# Fitting an antibody Fv to a charged helical site on a Bacillota regulator

This site mixes arginines and acidic residues with small and aromatic nonpolar side chains, so a binder has to satisfy charges while fitting closely against helices. The target is a putative transcriptional regulator from Bacillota, and the binder is an antibody Fv.

Target sequence: MTRHKRERFKQLRRAYGTQDKVGAAVGVTGTMIRYIENGNATPSGKLMLKLSFLFDTPVNELFPDVEMEAQSEAVLDALR

Starting design: VH: EVQLVESGGGVVQPGRSLRLSCAASGFTFRNNMMHWVRQAPGKGPEWVAVIAPRRGISHSADSVKGRFTISRDNSFNTLYLQMNSLGPEDTAVYYCARLVESSGSGYPDEDRGFWGQGTLVTVSS VL: QSVLTQPPSVSGAPGQRVTISCTGSSSNIGAGEDVHWYQQLPGRAPKLLIFDDNKRPSGVPDRFSGSKSGTSASLAITGLQTEDEAYYYCQSFDQSINSYVFGGGTKVTVL

Predicted complex (target, then binder):
Amino acid sequence: MTRHKRERFKQLRRAYGTQDKVGAAVGVTGTMIRYIENGNATPSGKLMLKLSFLFDTPVNELFPDVEMEAQSEAVLDALR
Amino acid sequence: EVQLVESGGGVVQPGRSLRLSCAASGFTFRNNMMHWVRQAPGKGPEWVAVIAPRRGISHSADSVKGRFTISRDNSFNTLYLQMNSLGPEDTAVYYCARLVESSGSGYPDEDRGFWGQGTLVTVSS
Amino acid sequence: QSVLTQPPSVSGAPGQRVTISCTGSSSNIGAGEDVHWYQQLPGRAPKLLIFDDNKRPSGVPDRFSGSKSGTSASLAITGLQTEDEAYYYCQSFDQSINSYVFGGGTKVTVL
């Protein structure tokens, strides 16, 4: 089963408008929004917060893959 | 049991306005993207509009943009469609729907693709 | 004009296999967008039959199956039964117009 890592992001982006429109709202290209929503790029912390504000949605809902990766790294760090 | 019950359809003259309502029950309405989809007689469905769980984020098909406005009231589990400047091309059964959008995200709700019974809007000159 | 193209009708005898094509473009199915299928009995609202290309909701028999390749998708019905006589619609998303898109529908007739 293939899972879409950032499905909530994609849903909210579709409801907001085109990738170009979202990009303009947060100061990046529509191509960058395409990469972000498809999981091919991880935005900077500041850009994550801009997107969270734009979509009025918590970062962990928009980027569940990033949350999972951060939790795994914290566990490994604690074991060292 | 998921239920979506549309109301507000009827016969109107071209150029007039109509407001559709959809009462939702059996699921957590405020957490779901909601849609209006219409189906003209003898034709396939046509997507009309979507609204996010938060009222400020919505999008409509080009065919109705500027004339139709989707909205919701999460306190009363109700979805709305305000239809202005109606023409004969808007004649259809209008369905309140929860389309499949997040089934691939690992959420287990296979009932996300649910449509009401529809309300008929006839624009007649 | 529907963005997704389906044959207007297909037919088969009871027990046979029928397939319904859903042809899109590089801006929808060809861009990797999921395909969903609905069954519409006369006088009824469409009901979800297949989601995410090939998954069945609870209560849908395994004789219904979906697939996707390139810019097209296909619904297969094996072991055709008289109650399968209905209209079938595919649905996807088109990136170029930022819209949910449907096929024009296929009438399945059981001979």

Numbering is sequential along each chain. Every structure and binding change here comes from a prediction model, not from measurement.

At the start, heavy-chain M33 and E101 rest against target Q11, while heavy-chain V50, I57 and H59 gather around target A15. Light-chain E33, F93 and N98 engage target R14. Each mutant is made from the best design so far and compared with it.

## The heavy-chain loops and light-chain CDR3

The heavy-chain M33A/G106W change is predicted to be neutral for binding. Alanine keeps methionine's contact with target Q11. Where glycine only grazed target R3, tryptophan lies against R3, P64 and M68, and its backbone hydrogen-bonds to target E7. Heavy-chain R54 meanwhile loses part of its hold on target D56. The added surface brings no net benefit in this pair, and neither edit is kept.

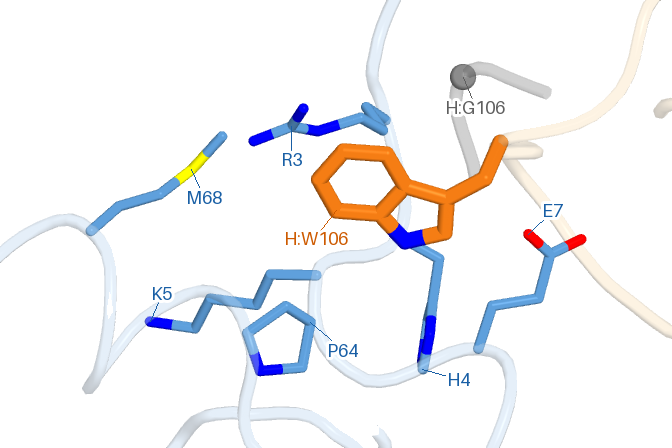
Heavy-chain G106W near target R3, E7, P64 and M68, with the old side chain gray, the new one orange and target residues blue. These views use one predicted model apiece and draw its polar contacts as dashes; some don't hold up in repeat predictions, and the text doesn't count them.

Our model suggests that heavy-chain S105D with light-chain F93P hinders recognition of the target. The serine lightly touched target H4 and E7, and the phenylalanine lay against target R14. The mutant has no reliable pose and is dropped. Losing the ring beside arginine could matter, but the edits cannot be separated.

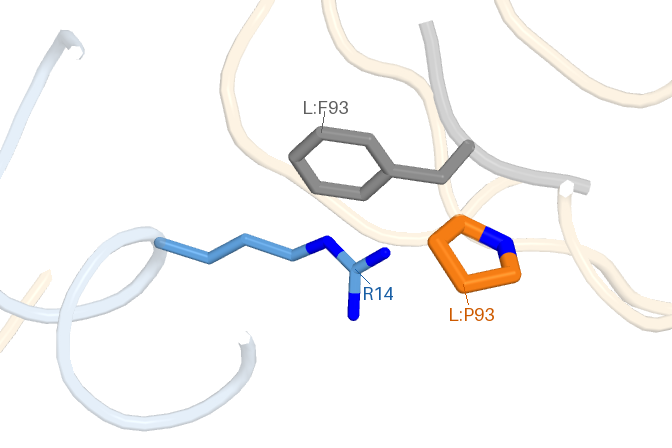
Light-chain F93P beside target R14.

For heavy-chain V50I with light-chain N98L, the predicted result is a loss in binding relative to the best design so far. Valine contacted target A15, while asparagine hydrogen-bonded to target R13 and the R14 backbone. Isoleucine adds bulk and leucine's side chain cannot make those bonds, but without a dependable pose either explanation is tentative.

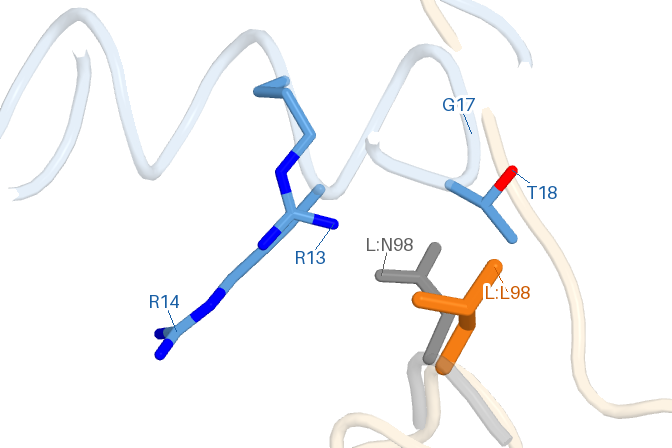
Light-chain N98L, laid onto the earlier design's pose, with target R13, R14, G17 and T18.

The heavy-chain A52T/S102Y change is expected to hurt binding. Alanine just reached target L12, and serine skimmed target E7 and Q11. Both replacements are larger, so crowding is plausible, though the model cannot place this mutant with confidence.

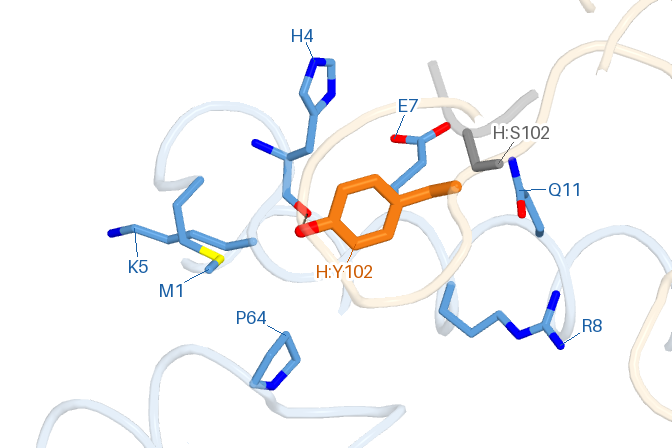
Heavy-chain S102Y with target residues including H4, E7, R8 and Q11.

## Around target R8, R13 and R14

Our model suggests that heavy-chain N31K does not affect recognition of the target. This position hydrogen-bonds to target R8 through its backbone, which lysine does too, probably explaining the tolerance. The starting design remains the best design so far.

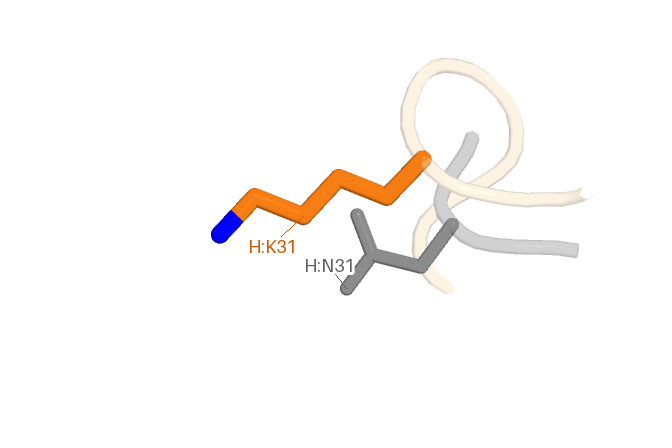
Heavy-chain N31K, with no target residue close enough to be drawn.

For heavy-chain M33V with light-chain Q95E, computed binding shows a gain over the best design so far. Valine preserves the packing against target Q11. Glutamine had no steady partner, whereas glutamate forms salt bridges with target R13 and R14, although it also approaches the like-charged target E37.

Pairing a carboxylate with adjacent arginines is an attractive explanation. However, the pose shifts, light-chain N98 loses its bond to the target R14 backbone, and heavy-chain R54 comes close to target R8, so neither edit can take sole credit. Both are carried forward.

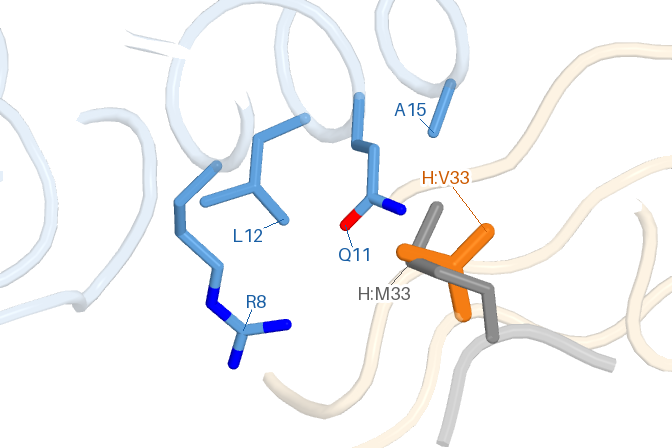
Heavy-chain M33V with target R8, Q11, L12 and A15.

## Target A15 and the heavy-chain CDR2 and CDR3 loops

The heavy-chain V50Y/S103T change is predicted to hurt binding severely. Valine sat against target A15 and serine against target H4, and no trustworthy pose emerges once they are replaced. A tyrosine ring may be too large for the space beside A15, though the threonine could contribute.

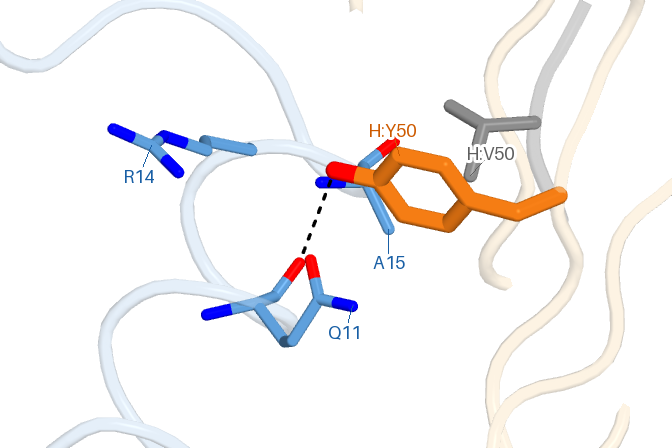
Heavy-chain V50Y with target Q11, R14 and A15.

Our model suggests that heavy-chain A52S hinders recognition of the target. Alanine brushed target L12 and A15, while serine brushes only A15, and heavy-chain H59 loses its backbone hydrogen bond to that residue. Even an added hydroxyl seems to fit poorly in this nonpolar spot.

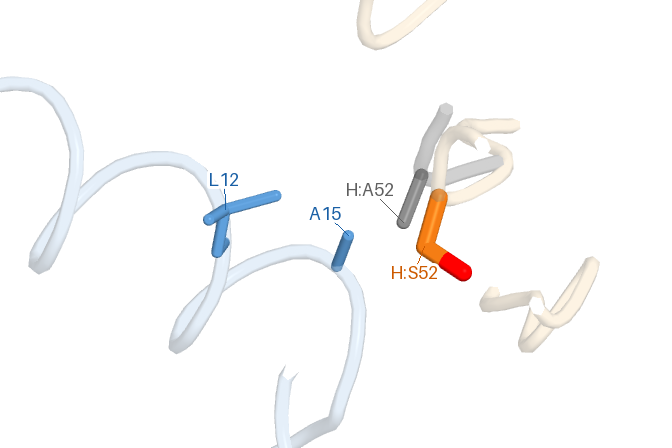
Heavy-chain A52S with target L12 and A15.

For heavy-chain Y107S, predicted binding is on a par with the best design so far. Neither side chain has a steady target contact. Salt bridges from light-chain D34 and D53 to target R3 disappear, which suggests that they contribute little. The tyrosine stays.

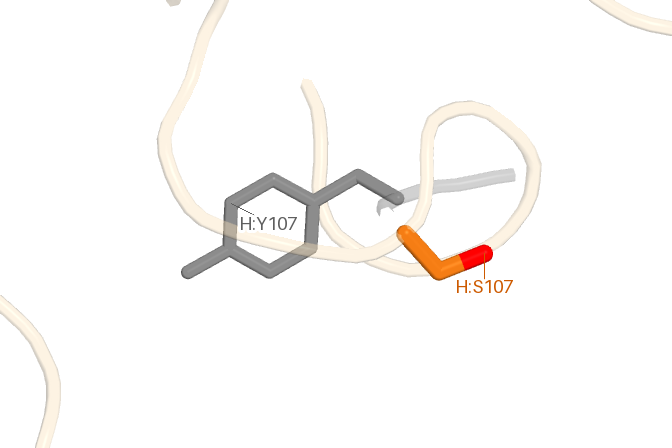
Heavy-chain Y107S, with no target residue near enough to be drawn.

The heavy-chain S58G change is modelled as neutral for binding. Serine only skimmed target A15 and Y16, and glycine still skims A15. Neighbouring heavy-chain H59 trades one kind of hydrogen bond to the A15 backbone for another, so little seems to be lost. The edit is not kept.

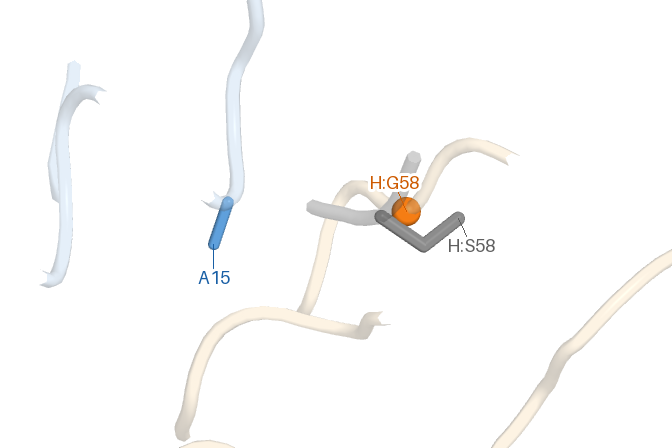
Heavy-chain S58G beside target A15.

## Between target R8 and D56

Our model suggests that heavy-chain R54K with light-chain G32I leaves recognition about the same. Arginine hydrogen-bonded to the target D56 backbone while lying near the like-charged target R8. Lysine rests against D56 without that bond and remains positive. On the light chain, isoleucine gives up glycine's backbone bond to target R3. Neither edit is carried forward.

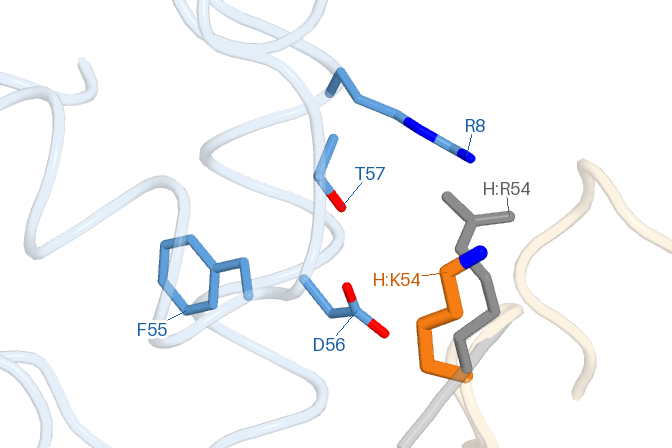
Heavy-chain R54K with target R8, F55, D56 and T57.

For heavy-chain R54G/G104T, the predicted result is a gain in binding over the best design so far. Glycine only grazes target F55 and D56, giving up arginine's hydrogen bond but removing a positive charge near target R8. Threonine exchanges a backbone bond to target E7 for packing against target H4.

Elsewhere, heavy-chain S58 bonds backbone to backbone with target A15, and light-chain N98 regains its bond to target R14. Relief of repulsion would fit the lack of benefit from lysine, but the threonine may matter as much. Both edits are kept.

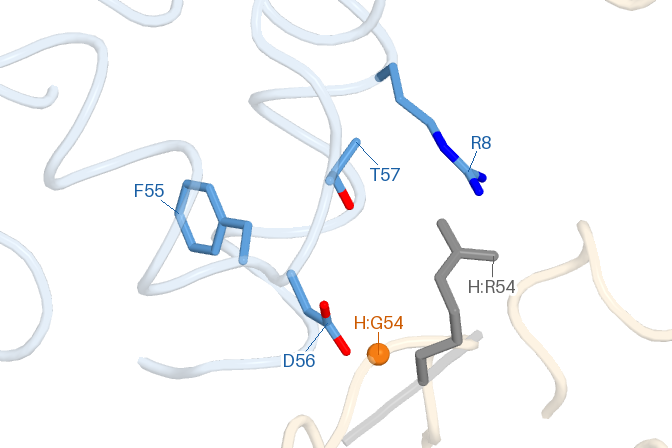
Heavy-chain R54G with target R8, F55, D56 and T57.

## Along the target from E7 to T18

The heavy-chain H59R change is predicted to help binding. Histidine made a backbone-to-backbone bond with target A15. Arginine lies against A15 and hydrogen-bonds to the target R14 backbone. Its long, positive side chain probably suits the exposed carbonyls at the end of this helix. Heavy-chain S103 gains contact with target Q11, while light-chain N98 loses its bonds to target R13 and R14. The edit earns its gain alone and is carried forward.

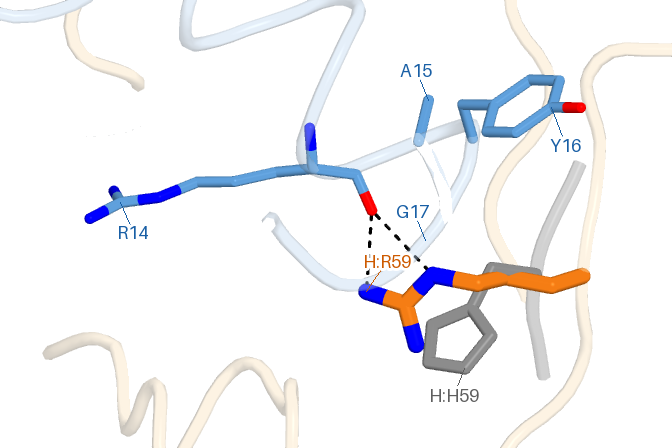
Heavy-chain H59R with target R14, A15, Y16 and G17.

Our model suggests that heavy-chain V50S with light-chain N98L greatly hinders recognition. Serine loses valine's contact with target A15. Leucine keeps asparagine's contact with target T18 and adds G17, but heavy-chain S102 and S103 lose packing against target E7 and Q11, respectively. Uncovering A15 is a plausible cost, although N98L has now appeared in two losing mutants and may share the blame.

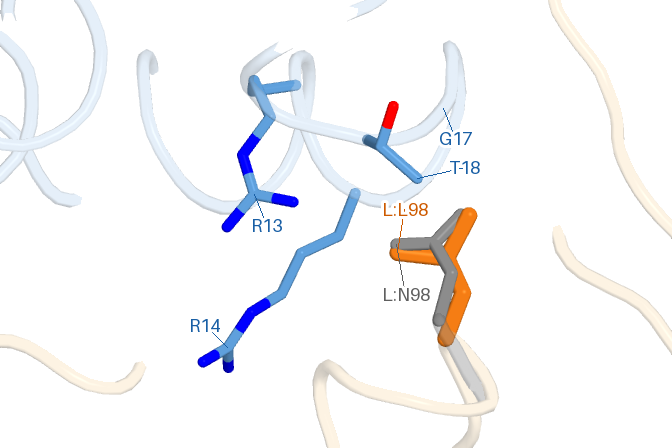
Light-chain N98L with target R13, R14, G17 and T18.

For heavy-chain S102G with light-chain N98Y, computed binding shows a large loss relative to the best design so far. Glycine gives up serine's packing against target E7 and only brushes R8 and Q11, while tyrosine retains the contact with target T18. Farther off, heavy-chain R55 loses its salt bridge and backbone bond to target D56. A looser loop or the bulky ring could be disturbing the wider fit.

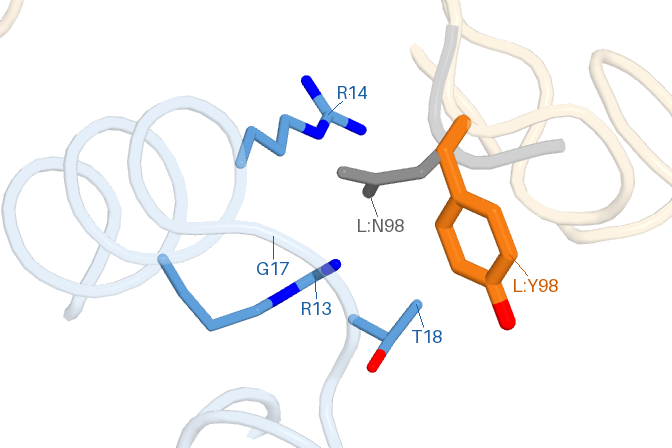
Light-chain N98Y with target R13, R14, G17 and T18.

The heavy-chain E101D change is expected to be neutral for binding. The shorter acid scarcely reaches target Q11, where glutamate packed, and heavy-chain S102 loses its packing against target E7. Neither contact appears essential, and the glutamate stays.

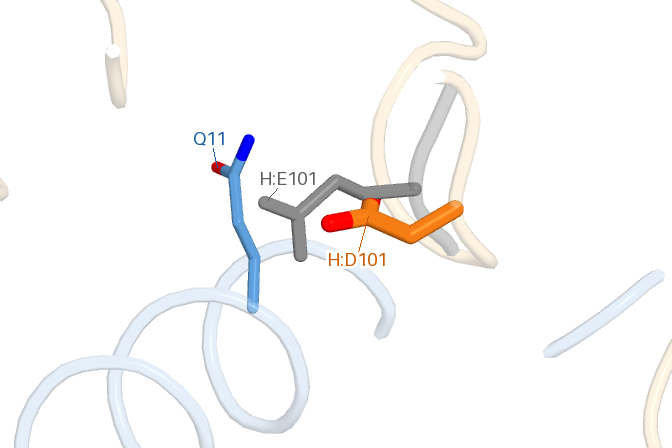
Heavy-chain E101D beside target Q11.

Our model suggests that heavy-chain A52V strongly hinders recognition of the target. Valine presses against target L12 and A15, which alanine only brushed, but heavy-chain I57 loses its packing against A15 and heavy-chain S103 against target Q11. Together with the serine and threonine mutants, this suggests that anything larger than alanine disturbs the neighbouring contacts.

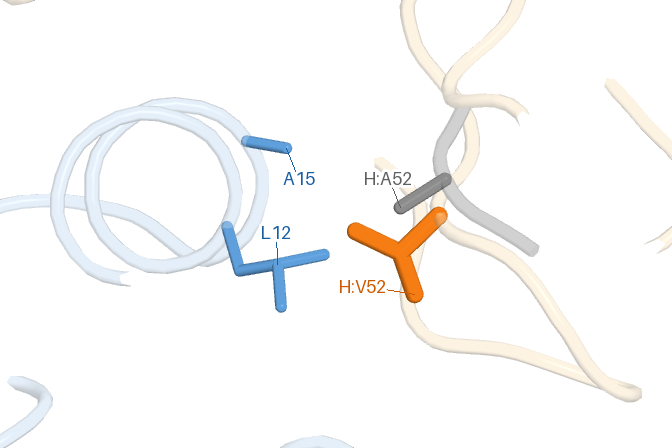
Heavy-chain A52V with target L12 and A15.

## The whole interface

The best design overall carries heavy-chain M33V/R54G/H59R/G104T and light-chain Q95E. It is predicted to bind far better than the starting design, and its interface is modelled with confidence.

Final design: VH: EVQLVESGGGVVQPGRSLRLSCAASGFTFRNNVMHWVRQAPGKGPEWVAVIAPGRGISRSADSVKGRFTISRDNSFNTLYLQMNSLGPEDTAVYYCARLVESSTSGYPDEDRGFWGQGTLVTVSS VL: QSVLTQPPSVSGAPGQRVTISCTGSSSNIGAGEDVHWYQQLPGRAPKLLIFDDNKRPSGVPDRFSGSKSGTSASLAITGLQTEDEAYYYCQSFDESINSYVFGGGTKVTVL

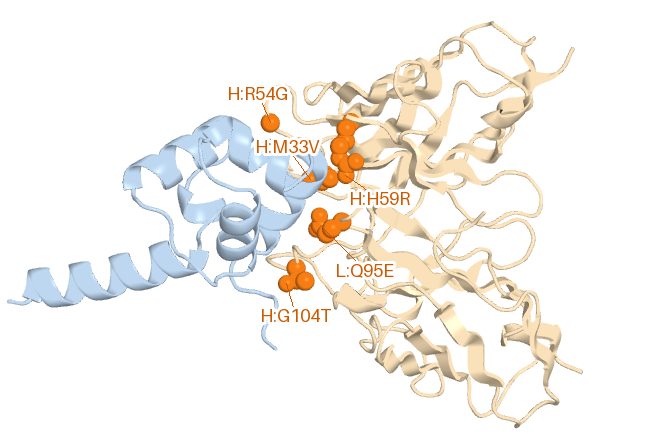
The whole final complex, with the target pale blue, the binder pale orange and side chains that differ from the start as orange spheres.

The predictions favor a close nonpolar fit around target A15, with valine at heavy-chain 50, alanine at 52 and the unvaried I57, which also meets target Y16 and F55. Beside them, they favor arginine at heavy-chain 59 to reach the target R14 backbone. The evidence is cleanest at heavy-chain 52 and 59, where single edits change the outcome.

They also favor acidic partners for the target's arginines: light-chain E95 meets target R13 and R14, while light-chain E33 and the F93 ring engage R14. Glycine at heavy-chain 54 avoids a positive charge near target R8, leaving heavy-chain R55 to pair with target D56. Support for light-chain E95 and heavy-chain G54 is shared with their companions, heavy-chain V33 and T104.

The clearest thing to avoid is enlarging heavy-chain A52. The predictions also disfavor every mutant that replaces heavy-chain V50 or S102, or light-chain F93 or N98, although each of those edits comes paired with another. On this surface, they favor matched charge and a close fit over added bulk.